Interferon beta, an antiviral cytokine, presents a binder with a problem of mixed chemistry. At this site, aromatic and aliphatic side chains lie among several arginines and a loop with accessible backbone. A binder has to cover the greasy patches while leaving the charged and polar groups either partnered or open to water.

Target sequence: MSYNLLGFLQRSSNFQCQKLLWQLNGRLEYCLKDRMNFDIPEEIKQLQQFQKEDAALTIYEMLQNIFAIFRQDSSSTGWNETIVENLLANVYHQINHLKTVLEEKLEKEDFTRGKLMSSLHLKRYYGRILHYLKAKEYSHCAWTIVRVEILRNFYFINRLTGYLRN

The starting design is an 88-residue helical minibinder: MSYEEKLKKALKQVDKIQEAIQNGASKEELIEMLMELPRILGLKSLEKPIEEMRKNLKEDTMDAIFDIWGKIVESIHKLWEKDEENKQ

In silico complex, binder last:
Amino acid sequence: MSYNLLGFLQRSSNFQCQKLLWQLNGRLEYCLKDRMNFDIPEEIKQLQQFQKEDAALTIYEMLQNIFAIFRQDSSSTGWNETIVENLLANVYHQINHLKTVLEEKLEKEDFTRGKLMSSLHLKRYYGRILHYLKAKEYSHCAWTIVRVEILRNFYFINRLTGYLRN
Amino acid sequence: MSYEEKLKKALKQVDKIQEAIQNGASKEELIEMLMELPRILGLKSLEKPIEEMRKNLKEDTMDAIFDIWGKIVESIHKLWEKDEENKQ
Repeated sequence: MSYNLLGFLQRSSNFQCQKLLWQLNGRLEYCLKDRMNFDIPEEIKQLQQFQKEDAALTIYEMLQNIFAIFRQDSSSTGWNETIVENLLANVYHQINHLKTVLEEKLEKEDFTRGKLMSSLHLKRYYGRILHYLKAKEYSHCAWTIVRVEILRNFYFINRLTGYLRN
Repeated sequence: MSYEEKLKKALKQVDKIQEAIQNGASKEELIEMLMELPRILGLKSLEKPIEEMRKNLKEDTMDAIFDIWGKIVESIHKLWEKDEENKQ
């Protein structure tokens, strides 16, 4: 599969995931006391001069963590389980597409130390989100805050997806 | 307006947009509701792109709405940080 085809599929998936996330309930106005800065890594916010491989790897790692987050207990929210299941299915599909392309196209290690540090920063970032959910006992407000953070993730994933196209 | 007041006003509008999407609001309705957020947040750079969407509805308008949403969410996070600093 080419990076151009992967980019088209990823953009379609990003749109569907954002739509599904928007359909989940949660009044932010009433959850302000639970607000948290999760410190999304600076390299994600400043997406300049990404290579196609770096963008694909970054999306892949982000989606794996988003999948892990939405598998956590969200029963307190009253969210439509079908919407959550569709979100997880969409993310899982894209993880598999990315994995297939990355396994085909990457030599074992073209990575610099800086790329490895970016992966560690992402791991710590998503660890903060998971610890926050646990510390808040998976409350409705905690999930409302995390939902907004994951919508923020898809904004940056959309920008990364642009690097997959020529 | 204080950072807290601006933040509360912005989040109230965000909640309205979310409810409108859940209730099947049209692209036109969503664009009108979106226009309030750059005004509340002082994001003049977004006012013209949103106004252009309102005048020229296209098939890809929802993608553009989500892109603008991301910029708005970043501005809201900056307000969260400033509001938090003022309470310390």

All structures and binding effects described here are computed predictions, with no measurement behind them. Each mutant is built on the incumbent, the best design so far, and compared with it. Every replacement is in the binder.

## Mutant 1: position 74

The replacement p.Glu74Leu removes a helix 4 glutamate that lies against target Arg152 and Phe156 and forms a salt bridge with the arginine. The predicted effect is slightly negative, so the incumbent stays. Leucine touches both residues and adds target Tyr155, but this nonpolar contact probably falls short of repaying the lost charge pair.

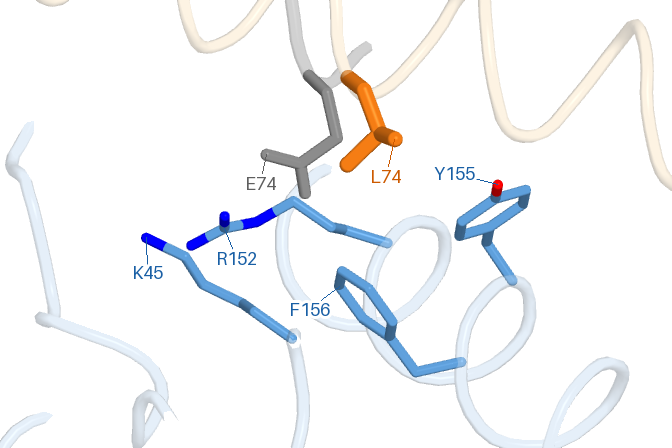
The p.Glu74Leu site, with the old side chain gray, the new one orange, and target residues including Arg152, Tyr155 and Phe156 blue. The close-ups each come from a single predicted structure, whose polar contacts are dashed; the text follows the consensus of the predictions, so the two can differ.

## Mutant 2: positions 15 and 80

Here p.Asp15Ala accompanies p.Trp80Phe. Binder Asp15, in helix 1, pairs with target Arg27 and hydrogen-bonds to the backbone of target Leu28 and Glu29, while binder Trp80, in helix 4, rests on target Arg35. The mutant is inferior by the score and is dropped. Its placement on the target is too uncertain to read contacts from, and neither replacement can be blamed alone.

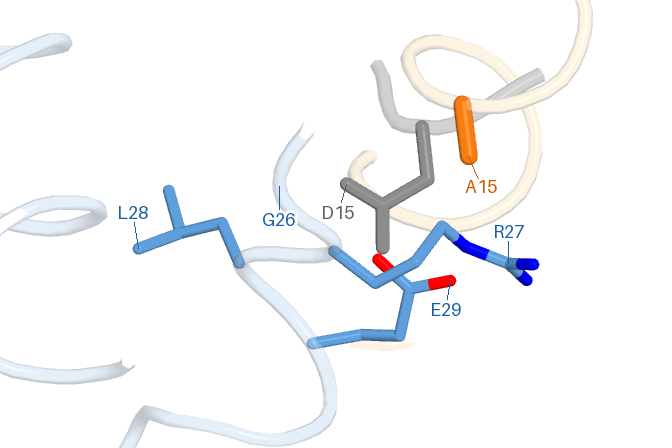
The p.Asp15Ala site beside target Gly26, Arg27, Leu28 and Glu29.

## Mutant 3: positions 6, 23 and 67

This mutant combines p.Lys6Met and p.Asn23Lys in helix 1 with p.Asp67Glu in helix 4. The first two positions make no lasting contact, and binder Asp67 only grazes target Tyr155. The predicted effect is neutral, and the incumbent stays. The new side chains remain just as peripheral, which may explain why so little changes.

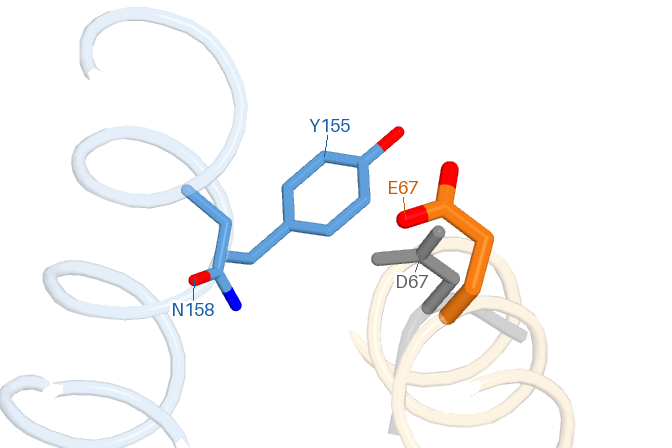
The p.Asp67Glu site with target Tyr155 and Asn158.

## Mutant 4: positions 58, 67 and 73

Now p.Asp67Glu comes with p.Lys58Asn, at a loop position with no regular target contact, and p.Val73Ile, whose valine meets target Arg152 from helix 4. The predicted effect is positive, and all three enter the incumbent.

Binder Ile73 keeps the arginine contact and also reaches target Val148. Binder Asn58 stays disengaged, and Glu67 merely brushes target Tyr155 and Arg159. Isoleucine's extra carbon is a plausible source of the gain, although no mutant isolates it.

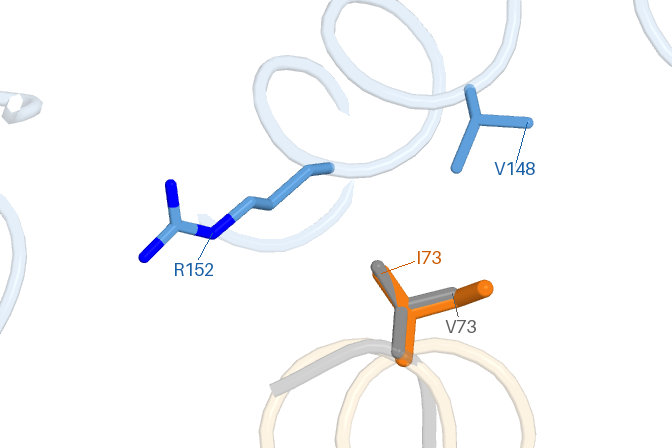
The p.Val73Ile site with target Val148 and Arg152.

## Mutant 5: position 15

On its own, p.Asp15Ala removes the carboxylate that engages target Arg27 and the backbone of target Leu28 and Glu29. By the score, the result is inferior, and it is discarded. Alanine still touches the arginine but makes none of the polar bonds. Backbone NH groups near the start of a helix often lack partners, so the aspartate probably serves as their acceptor.

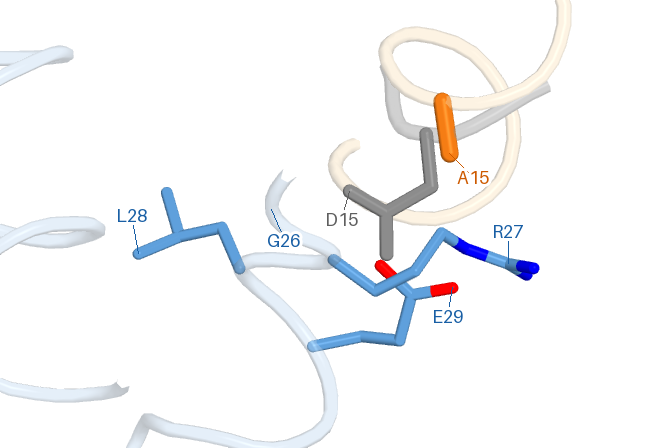
Target residues Gly26 through Glu29 around p.Asp15Ala.

## Mutant 6: positions 66 and 71

Helix 4 receives p.Phe66Ala and p.Lys71Asn. The phenylalanine lies across target Phe15, Gln18 and Trp22, and the lysine leans on target Tyr155. Together they have a negative predicted effect and are not kept. Binder Ala66 loses target Gln18, while binder Asn71 adds a hydrogen bond to the tyrosine. Elsewhere, binder Asp15 loses its salt bridge. Thinner packing may contribute, but the two replacements cannot be separated here.

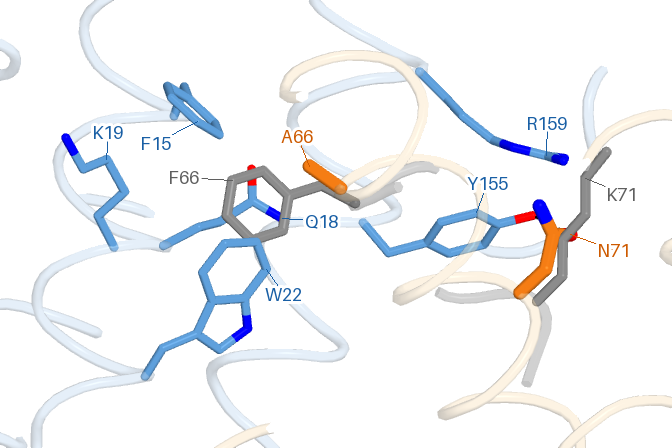
The p.Phe66Ala and p.Lys71Asn sites with target Phe15, Gln18, Trp22 and Tyr155.

## Mutant 7: position 80

With p.Trp80His, a smaller, more polar ring takes the place of the indole resting on target Arg35. This mutant is inferior by the score, and tryptophan stays. Histidine still meets the arginine, though contacts elsewhere lapse, including the salt bridge of binder Asp15. The broad indole probably offers a better surface for arginine's flat, positively charged end.

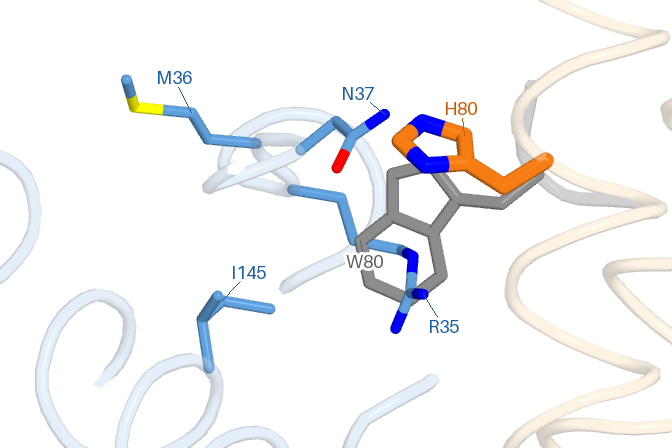
The p.Trp80His site near target Arg35, Met36 and Asn37.

## Mutant 8: positions 8, 15 and 63

The replacements are p.Lys8Val, p.Asp15Met and p.Asp63Trp. In helix 1, binder Lys8 touches target Leu32 and binder Asp15 holds target Arg27 through Glu29. In helix 4, binder Asp63 pairs with target Arg11. The predicted effect is strongly negative, and the set is rejected. No reliable bound arrangement emerges. Removing two acidic partners of target arginines is a plausible cause, but each replacement's share is unknown.

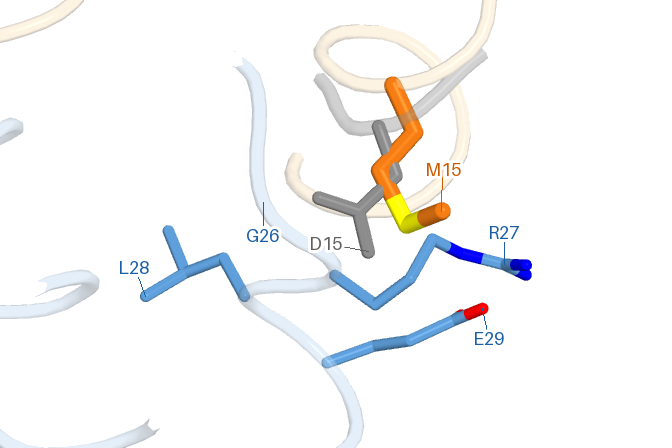
The p.Asp15Met site with target Arg27, Leu28 and Glu29.

## Mutant 9: positions 21 and 66

This time p.Phe66Ala, which removes the ring covering target Phe15, Gln18 and Trp22, is paired with p.Ile21Met, at a helix 1 position that also touches that tryptophan. The mutant is about level by the score and is not adopted.

Methionine keeps the tryptophan contact, alanine scarcely reaches the target, and binder Val14 gains contacts with target Trp22 and Leu28. Such repacking may offset the missing ring, or the earlier penalty may have come from p.Lys71Asn.

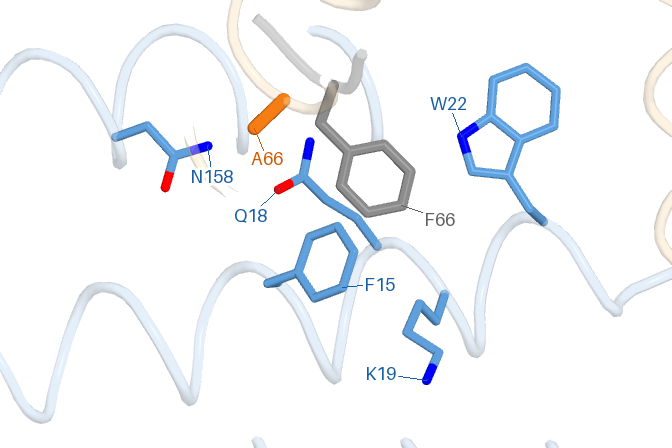
The p.Phe66Ala site with target Phe15, Gln18, Lys19 and Trp22.

## Mutant 10: position 69

In helix 4, p.Trp69Ile exchanges a bulky indole touching target Trp22 for a compact, branched side chain. The predicted effect is large and positive, making this mutant the incumbent. Isoleucine touches the same residue, so the contacts do not explain the gain. One possibility is that a smaller aliphatic group fits beside the target's ring with less crowding.

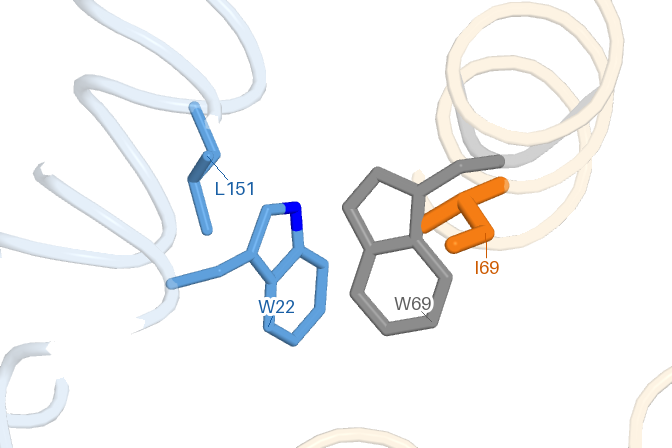
The p.Trp69Ile site with target Trp22 and Leu151.

## Mutant 11: position 15

The replacement p.Asp15Ala returns in the new incumbent, where the aspartate still bonds to the backbone of target Leu28 and Glu29 but touches target Arg27 without a salt bridge. Alanine again proves inferior by the score and is set aside. It retains only the arginine contact. Since there is no salt bridge to lose, the penalty points toward the backbone hydrogen bonds.

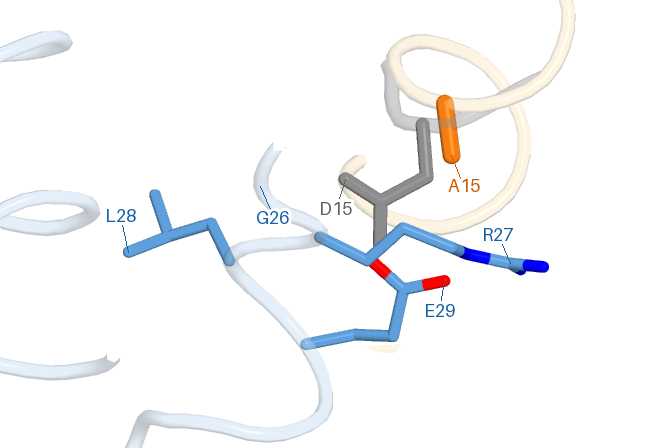
A view of p.Asp15Ala facing target Arg27, Leu28 and Glu29.

## Mutant 12: position 15

With p.Asp15Ser, a short hydroxyl side chain stands in for that same backbone-bonding carboxylate. The predicted effect is slightly negative, and aspartate remains. Serine touches target Arg27 and hydrogen-bonds to target Glu29, without reproducing the original backbone bonds. Keeping a polar link may be why it costs less than alanine. Both remove a negative charge close to target Glu29, but any relief appears insufficient.

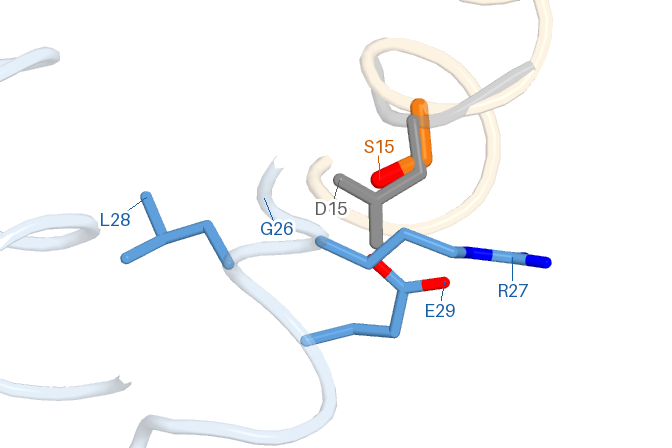
The p.Asp15Ser site beside target Gly26 through Glu29.

## Mutant 13: positions 11 and 86

Here p.Leu11Ala shortens a helix 1 side chain lying on target Leu28 and Leu32, while p.Asn86Asp alters a helix 4 position with no persistent contact. The predicted effect is negligible, leaving the incumbent in place. Alanine still meets both leucines and adds target Glu29. Binder Trp80 gains contacts as binder Ile73 loses target Val148, so small gains and losses may cancel.

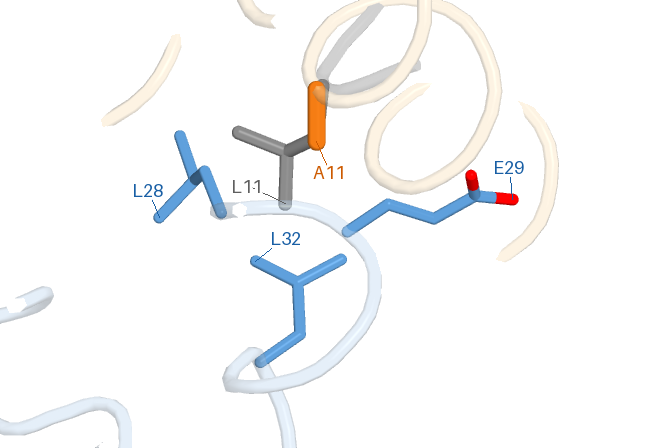
The p.Leu11Ala site with target Leu28, Glu29 and Leu32.

## Mutant 14: positions 23 and 69

This mutant joins p.Asn23Lys, at a position without sustained target contact, to p.Ile69Leu, which reshapes the side chain against target Trp22. It is slightly superior by the score, and both replacements are kept.

Binder Leu69 maintains the tryptophan contact, and binder Ile73 now also reaches target Trp22 and Leu151. Binder Lys23 stays off the interface and was part of a neutral mutant earlier. Leucine's different branching is therefore the likelier cause, though it is not tested alone.

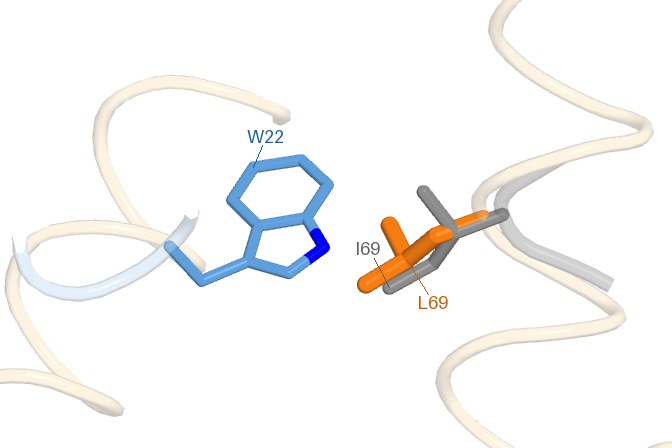
The p.Ile69Leu site against target Trp22.

## The resulting design

Mutant 14 is the best overall and is far superior to the start by the score. Relative to the start, it carries p.Asn23Lys, p.Lys58Asn, p.Asp67Glu, p.Trp69Leu and p.Val73Ile.

Final sequence: MSYEEKLKKALKQVDKIQEAIQKGASKEELIEMLMELPRILGLKSLEKPIEEMRKNLNEDTMDAIFEILGKIIESIHKLWEKDEENKQ

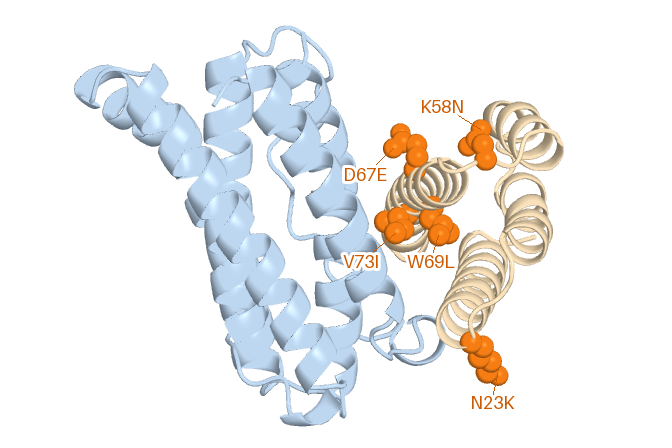
The whole final complex, with the target pale blue, the binder pale orange, and side chains that differ from the start as orange spheres.

The predictions favor a binder whose helices 1 and 4 surround target Trp22 with well-fitted nonpolar groups. The clearest gain comes from a medium-sized aliphatic residue in place of tryptophan at binder position 69. Isoleucine at 73 extends this patch to target Val148 and Leu151, although its separate benefit is inferred. Binder Phe66 and Leu11 also cover nonpolar surface, but each tolerates alanine in one combination.

Around that patch, the predictions favor aspartate at binder position 15 for the backbone of target Leu28 and Glu29, tryptophan at 80 against target Arg35 and, more mildly, glutamate at 74 opposite target Arg152. In the model, binder Gln18 and Gln22 add backbone hydrogen bonds, and binder Glu19 and Asp63 pair with target Arg27 and Arg11, though none is tested alone. For predicted affinity, the changes to avoid are restoring the indole at binder position 69, shrinking the ring at 80 to histidine, and trading well-partnered carboxylates for nonpolar side chains.